Q: Ribosome-binding factor A presents a surface where exposed hydrophobic side chains lie among hydroxyls and charges. How does a minibinder cover the greasy parts without stranding polar groups away from water?

The target is: MRRERIASVIEREISNIVTREMKDPRLGFVTITEVRISPDLKEATVYFSSLEKPSENLRTLNRAKGYIRSTLAHRVRIKVIPQLEFKIDESYEKGKHLDELFKEISKGNQEE

The starting binder is: SKLKAITEEAKADFERAIRVVKKELAQLKYDLAMTKKRLAAAGGKDPALIQDKADIKNLIKQAKKMLRVLQGMLRRYIRELKIIDAQ

Folding the sequences together gives this model.
Amino acid sequence: MRRERIASVIEREISNIVTREMKDPRLGFVTITEVRISPDLKEATVYFSSLEKPSENLRTLNRAKGYIRSTLAHRVRIKVIPQLEFKIDESYEKGKHLDELFKEISKGNQEE
Amino acid sequence: SKLKAITEEAKADFERAIRVVKKELAQLKYDLAMTKKRLAAAGGKDPALIQDKADIKNLIKQAKKMLRVLQGMLRRYIRELKIIDAQ
């Protein structure tokens, strides 16, 4: 199975588990945006995005890594289930900063 | 220009995020419909199904909020790219 196909299957199943099935009250709404699989297929980096409290969500996901990996192992037919690492997708924060920049540019133009 | 390149990157990132959130929102709406049917079949009083329904409604609210925020920023990136391209 190609690395891209493995990443796609894992992304779908981790999204199901994390977004809709985990009942951890400390976990807010998160969106799984990308999964990158190491060349040896032993490690998966899972990027997520959330509007609020991304650091708290990261801590909750890391505490649940074993549960998530075990649940994944029971659902997918992959010889070796990769170790999971969660990371914050910085796209929202970068975009928010850019949006604020554009708002300041528009504000200055209106004052003239 | 650097500003144009950064803004194009943000546009692509937010378009991707919007597609993901729209997909999750559609799935949550389906889950809500199914939970409502199960609750009705159980006589409307099953505490676990009542809680599931409330949880799914909250997730839909949060997904809609995320979608609105992302779409608002995307509209600004599109507008600003048009301004940059007209210069």

A: Variants of its two helices let us compare the options. All structures and binding effects here are computed and would need confirming by experiment.

Q: Does binding rise after V21A/E80V?

A: No, predicted binding falls sharply. Binder V21 grazes target T31, and E80 rests against target F102. The variant has no reliable bound model, so contacts cannot explain the loss.

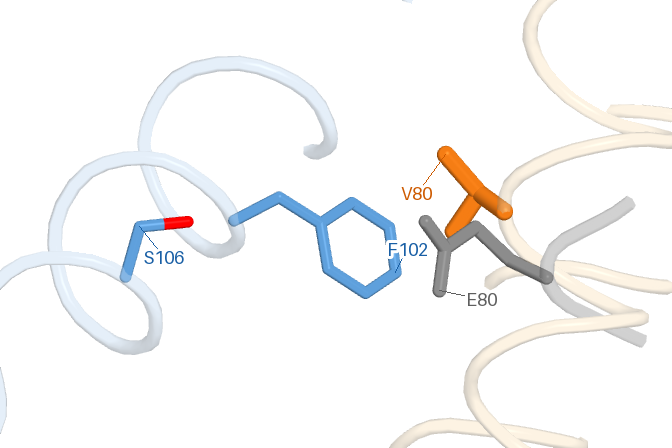
E80V near target F102 and S106, with the old side chain gray, the new one orange and target residues blue. These views use one predicted model apiece and draw its polar contacts as dashes; only those that persist from model to model count as bonds in the text.

Q: Any binding benefit from T7V/R76Y?

A: None; it's a large predicted liability. Binder T7 contacts target L98 and F102, while R76 forms a salt bridge with target D99. Tyrosine cannot supply that charge, but the variant's placement is too uncertain to assign blame.

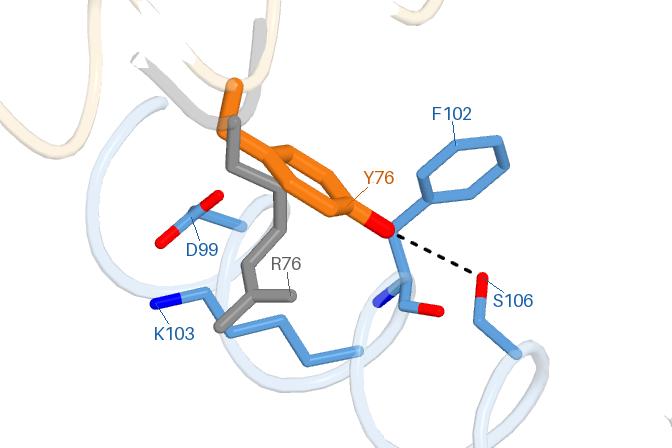
R76Y near target D99, F102 and K103.

Q: Would T7V/E80Q bind any differently from the baseline?

A: Yes, far more weakly in the prediction. Both positions still touch target F102, but position 7 loses target L98, and binder L3 and I6 lose their packing. The first helix's tip may be loosening.

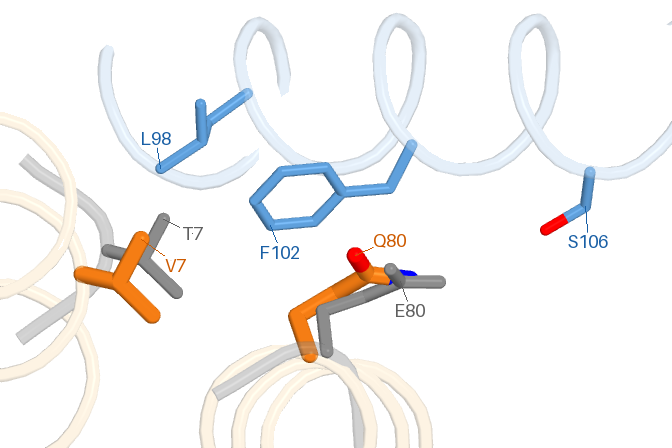
T7V/E80Q near target L98 and F102.

Q: Is binding gained or reduced with L28Y/L70F?

A: Gained, as modelled, and this becomes the baseline. Binder F70 keeps leucine's contact with target Y92, perhaps benefiting from an aromatic neighbour. Y28 leaves target R20 and only brushes target T19 and F29, while binder E24 gains a hydrogen bond to target T31. Neither mutation can be credited alone.

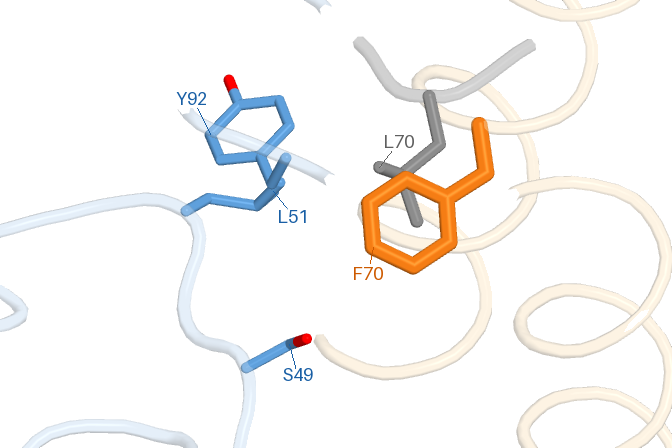
L70F near target S49, L51 and Y92.

Q: Before I order V20A/E80Q, does it hurt binding?

A: No, it's predicted to help, and both mutations are kept. Binder A20 settles against target T33, which valine only skims, and Q80 stays on target F102. Binder R16 gains a salt bridge to target E34, and E24 bonds to the target's I32 backbone, suggesting that the smaller side chain lets the helix seat better.

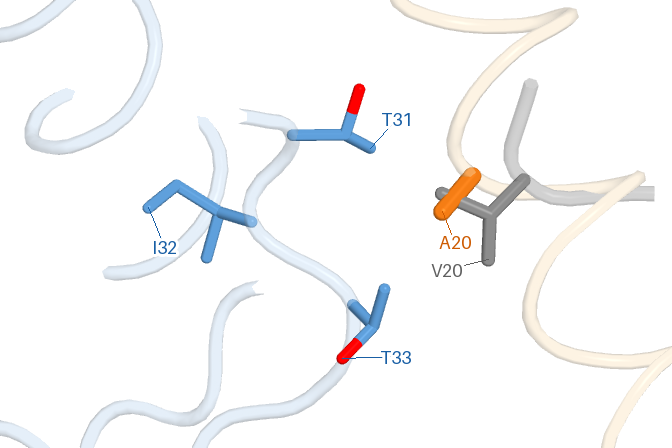
V20A near target T31, I32 and T33.

Q: How does E24M/R76W look for binding?

A: Very poor; predicted binding deteriorates greatly. Methionine touches target F29 and T31 but forfeits hydrogen bonds to target S15, T31 and I32. Tryptophan trades the salt bridge with target D99 for packing. Added hydrophobic surface apparently cannot replace those polar partnerships.

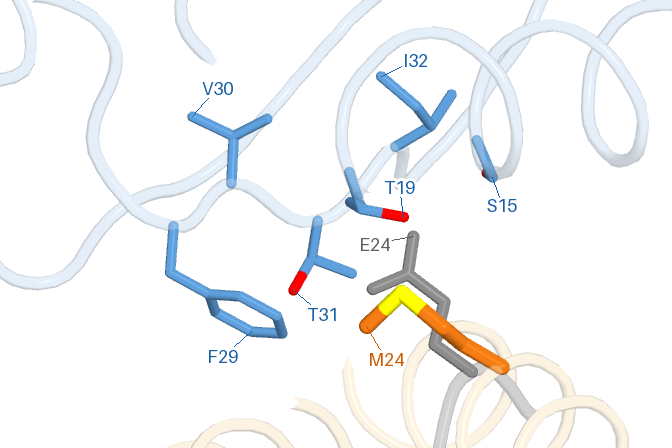
E24M near target S15, F29, T31 and I32.

Q: Does binding rise after V21E/E24F?

A: No, it's expected to fall. Binder E21 adds a hydrogen bond to target T31, but F24 covers target S15, T31 and I32 without glutamate's bonds to them. That may leave polar groups unsatisfied.

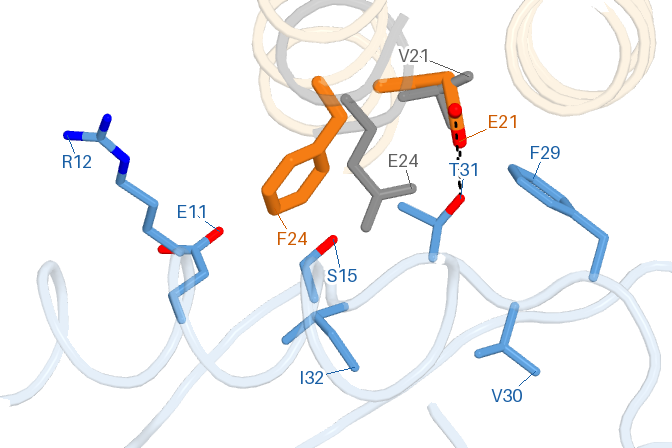
V21E/E24F near target E11, S15, T31 and I32.

Q: Any benefit from A17L/E24Q/Y28L?

A: Yes, a predicted benefit, and all three carry forward. Binder L17 packs against target T33 and S91, where alanine hardly reaches T33. Q24, whose amide both donates and accepts hydrogen bonds, keeps target T31 and exchanges its other partners for target T19 and the V30 backbone. The restored L28 loses a hydrogen bond to target T19 but lies against both T19 and R20. Their separate contributions are unresolved.

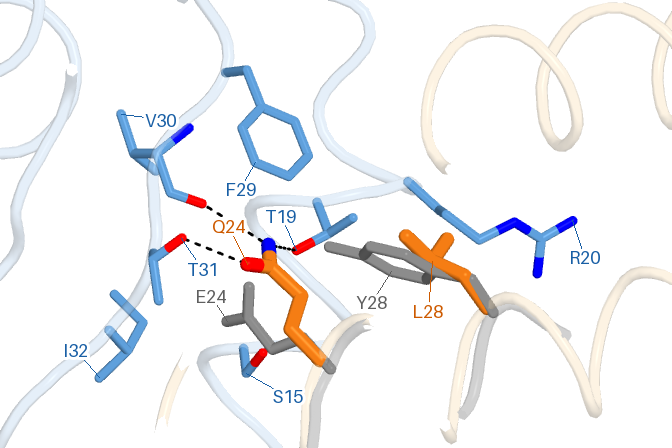
E24Q/Y28L near target T19, R20, V30 and T31.

Q: Would R16V/F70S bind any differently?

A: Essentially no differently, by prediction, so the baseline stays. Valine drops salt bridges to target E34 and D89. Serine replaces packing against target L51 and Y92 with a hydrogen bond to Y92. New contacts, including binder E9 pairing with target K94, may compensate.

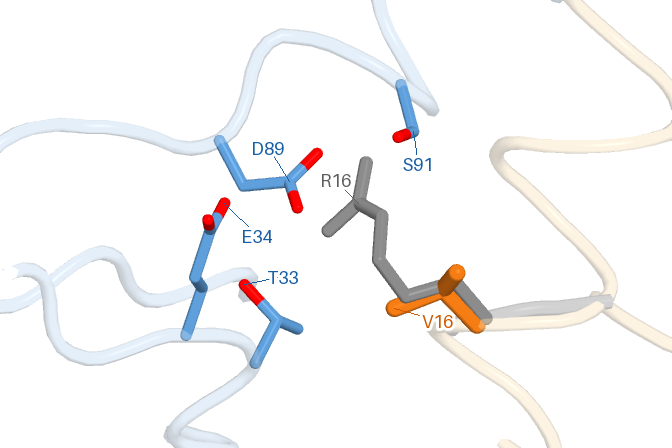
R16V near target T33, E34, D89 and S91.

Q: Is binding gained or reduced with T7M/A63L?

A: Reduced, in the model. Binder M7 still meets target L98 and F102, and L63 still meets target F29. However, binder L3 and V21 lose packing and Q24 loses its bond to target T19, so the added bulk may displace neighbours.

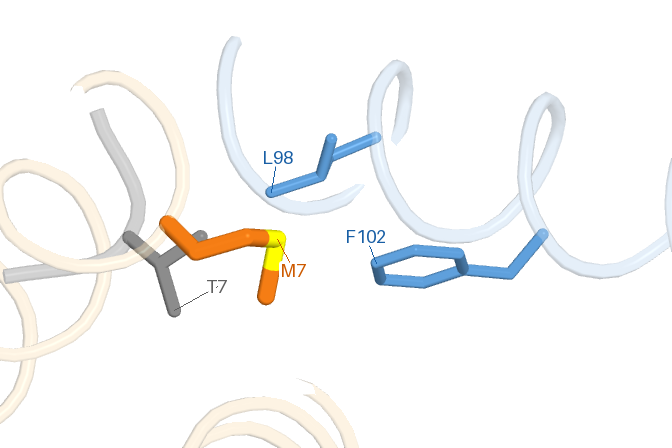
T7M near target L98 and F102.

Q: Before I order L17Y/L28Y, does it hurt?

A: Yes, predicted binding suffers. Binder Y17 adds hydrogen bonds to target D89 and S91, and Y28 adds one to target T19. Meanwhile binder R16 and Q24 each lose a hydrogen bond, and A20 leaves target T33. The rings seem to make their contacts at the expense of the existing fit.

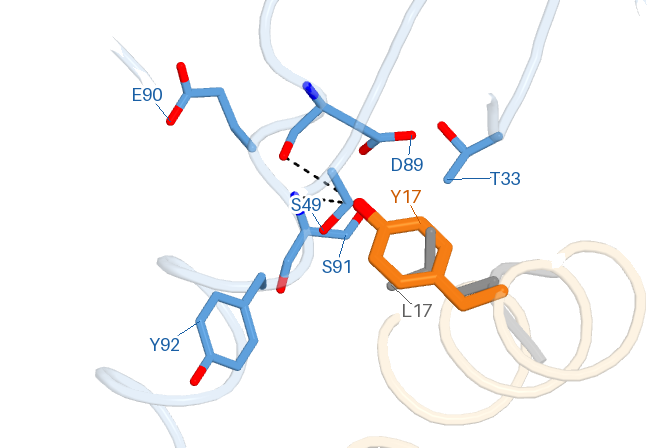
L17Y near target T33, D89, S91 and Y92.

Q: How does L3W/K65L look?

A: Unremarkable, with computed binding unchanged. Binder position 3 shifts from target F102 to target L98 and L101, while binder T7 loses L98. L65 touches target L51 as lysine does. Packing seems merely redistributed.

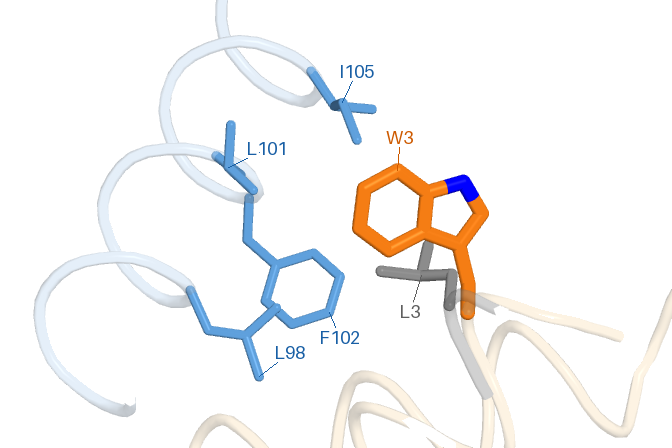
L3W near target L98, L101 and F102.

Q: Does binding rise after R16K/Y77F?

A: No, the prediction stays flat. Lysine retains the bridge to target E34 but loses target D89 and S91. Phenylalanine still lies against target G95 and L98, without tyrosine's hydrogen bond to the G95 backbone, so that hydroxyl looks dispensable.

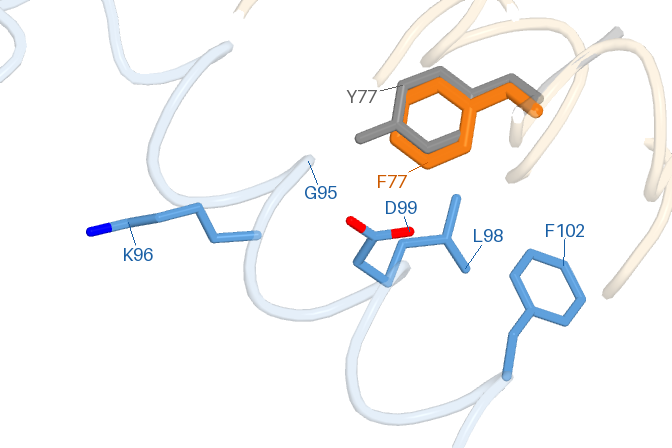
Y77F near target G95 and L98.

Q: Any benefit from F70Y/Y77F?

A: No predicted benefit, no harm. Binder position 70 gains a hydrogen bond to target S49, and 77 loses its bond to target G95. Both rings keep their packing, which may matter more than either hydroxyl.

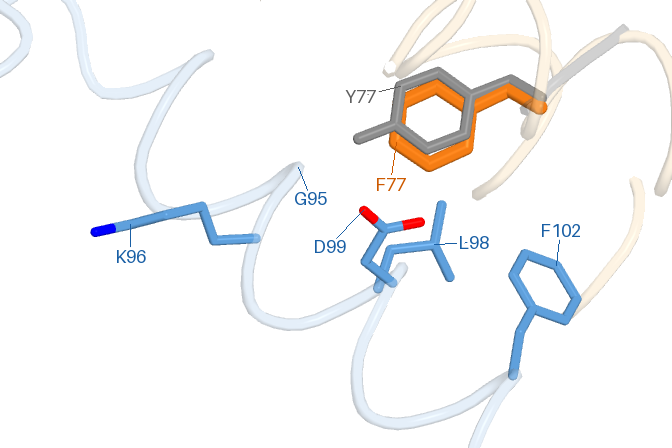
Y77F near target G95, K96 and L98.

Q: Would R16K/V21L bind differently from the baseline?

A: Not appreciably, as modelled. Binder K16 again keeps only target E34, while L21 holds target T31 and extends to target F29. The longer side chain seems to fit without a net advantage.

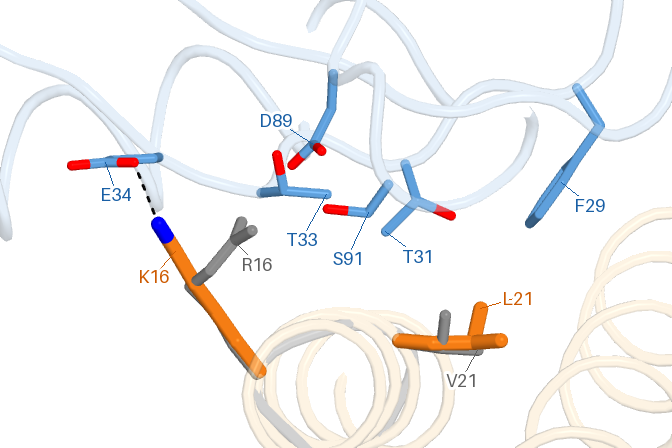
R16K/V21L near target F29, T31, E34 and D89.

Q: Is binding gained or reduced with L59Q/Q80E?

A: Neither; the estimate is unchanged. Binder position 59 trades packing against target R20 and F29 for contact with target T19, including a backbone hydrogen bond. Position 80 rests on target F102 whether charged or neutral.

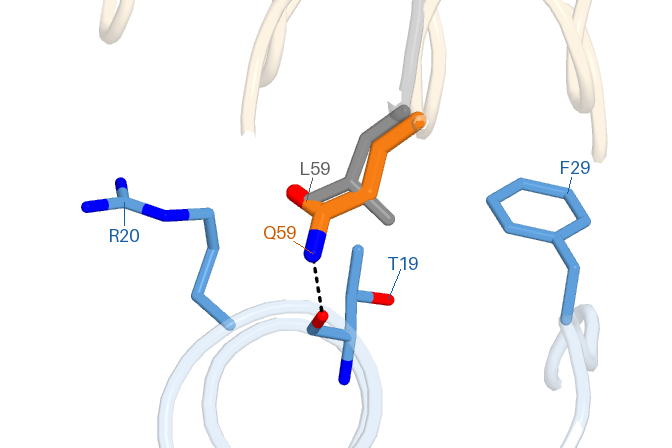
L59Q near target T19, R20 and F29.

Q: Before I order F14V/Y77F, does it hurt?

A: No, it's predicted to be essentially neutral. Valine gives up the ring's contacts with target S91, Y92 and G95. Binder L17 now reaches target Y92, and F77, though missing its hydrogen bond, adds target D99 and F102, possibly offsetting the loss.

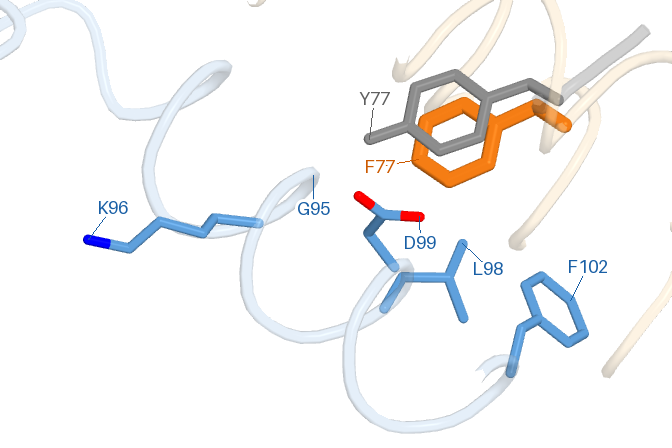
Y77F near target G95, L98, D99 and F102.

Q: How does D13N/D55E look?

A: Unremarkable, with no expected change in binding. Binder N13 touches target S91 but loses aspartate's hydrogen bond. E55 reaches target K23 for a salt bridge, where the shorter D55 has no lasting contact.

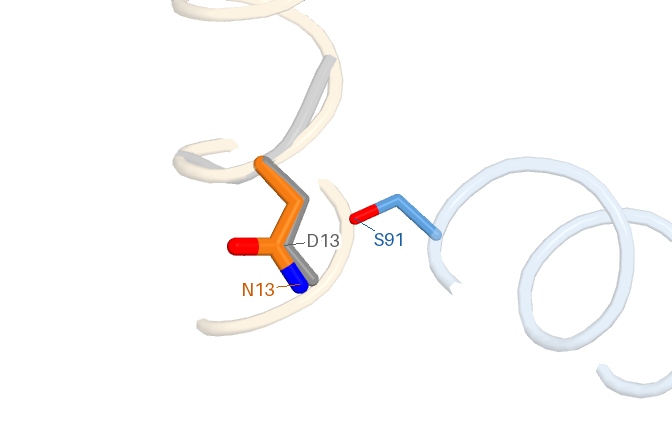
D13N near target S91.

Q: Does binding rise after D52E/D55H?

A: No, it stays flat in the prediction. Binder E52 preserves the salt bridge to target R20, and the previously unengaged position 55 only grazes that arginine, so the chemistry changes little.

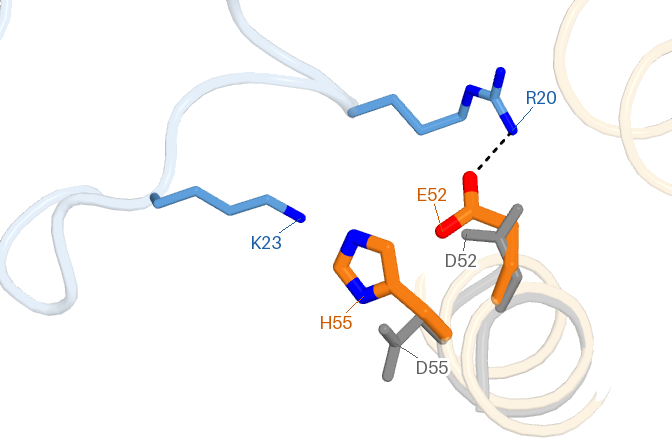
D52E/D55H near target R20 and K23.

Q: Which design ranks best overall?

A: The baseline carrying A17L/V20A/E24Q/L70F/E80Q, with position 28 back at leucine. It has a confidently modelled interface and is predicted to bind far better than the start.

Its sequence is: SKLKAITEEAKADFERLIRAVKKQLAQLKYDLAMTKKRLAAAGGKDPALIQDKADIKNLIKQAKKMLRVFQGMLRRYIRQLKIIDAQ

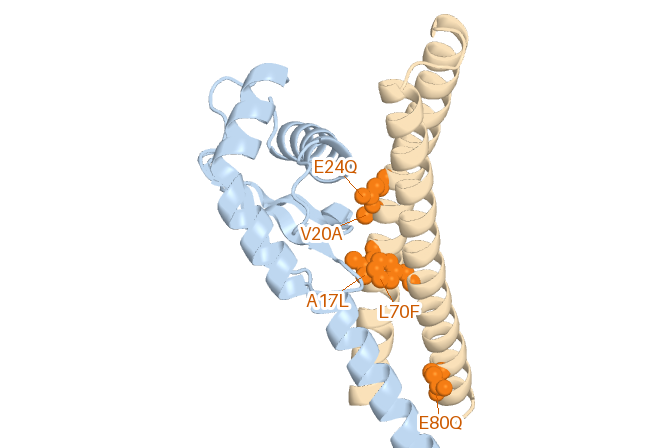
The final complex, with the target pale blue, the binder pale orange and side chains that differ from the start as orange spheres.

Q: What does this target want from a binder?

A: The predictions favor a close fit along the target's T31 to T33 strand: leucine at binder 17, a small residue at 20 and a hydrogen-bonding side chain such as glutamine at 24. The best design also surrounds target R20 with binder L28, D31 and D52, sets an aromatic ring at 70 against target Y92, and pairs binder R76 with target D99. Binder L3, I6, T7, Y77 and Q80 cover the target's L98 and F102 patch.

Variants that make 24 hydrophobic, replace T7, put an aromatic at 76 or place tyrosines at both 17 and 28 fare worse, as does V21A/E80V. The changes tried at 13, 14, 16, 55 and 59 are tolerated, as are serine at 70 and loss of the hydroxyl at 77. Because mutations come in groups, these preferences are inferences, but they favor preserving fit and polar partners over simply adding bulk.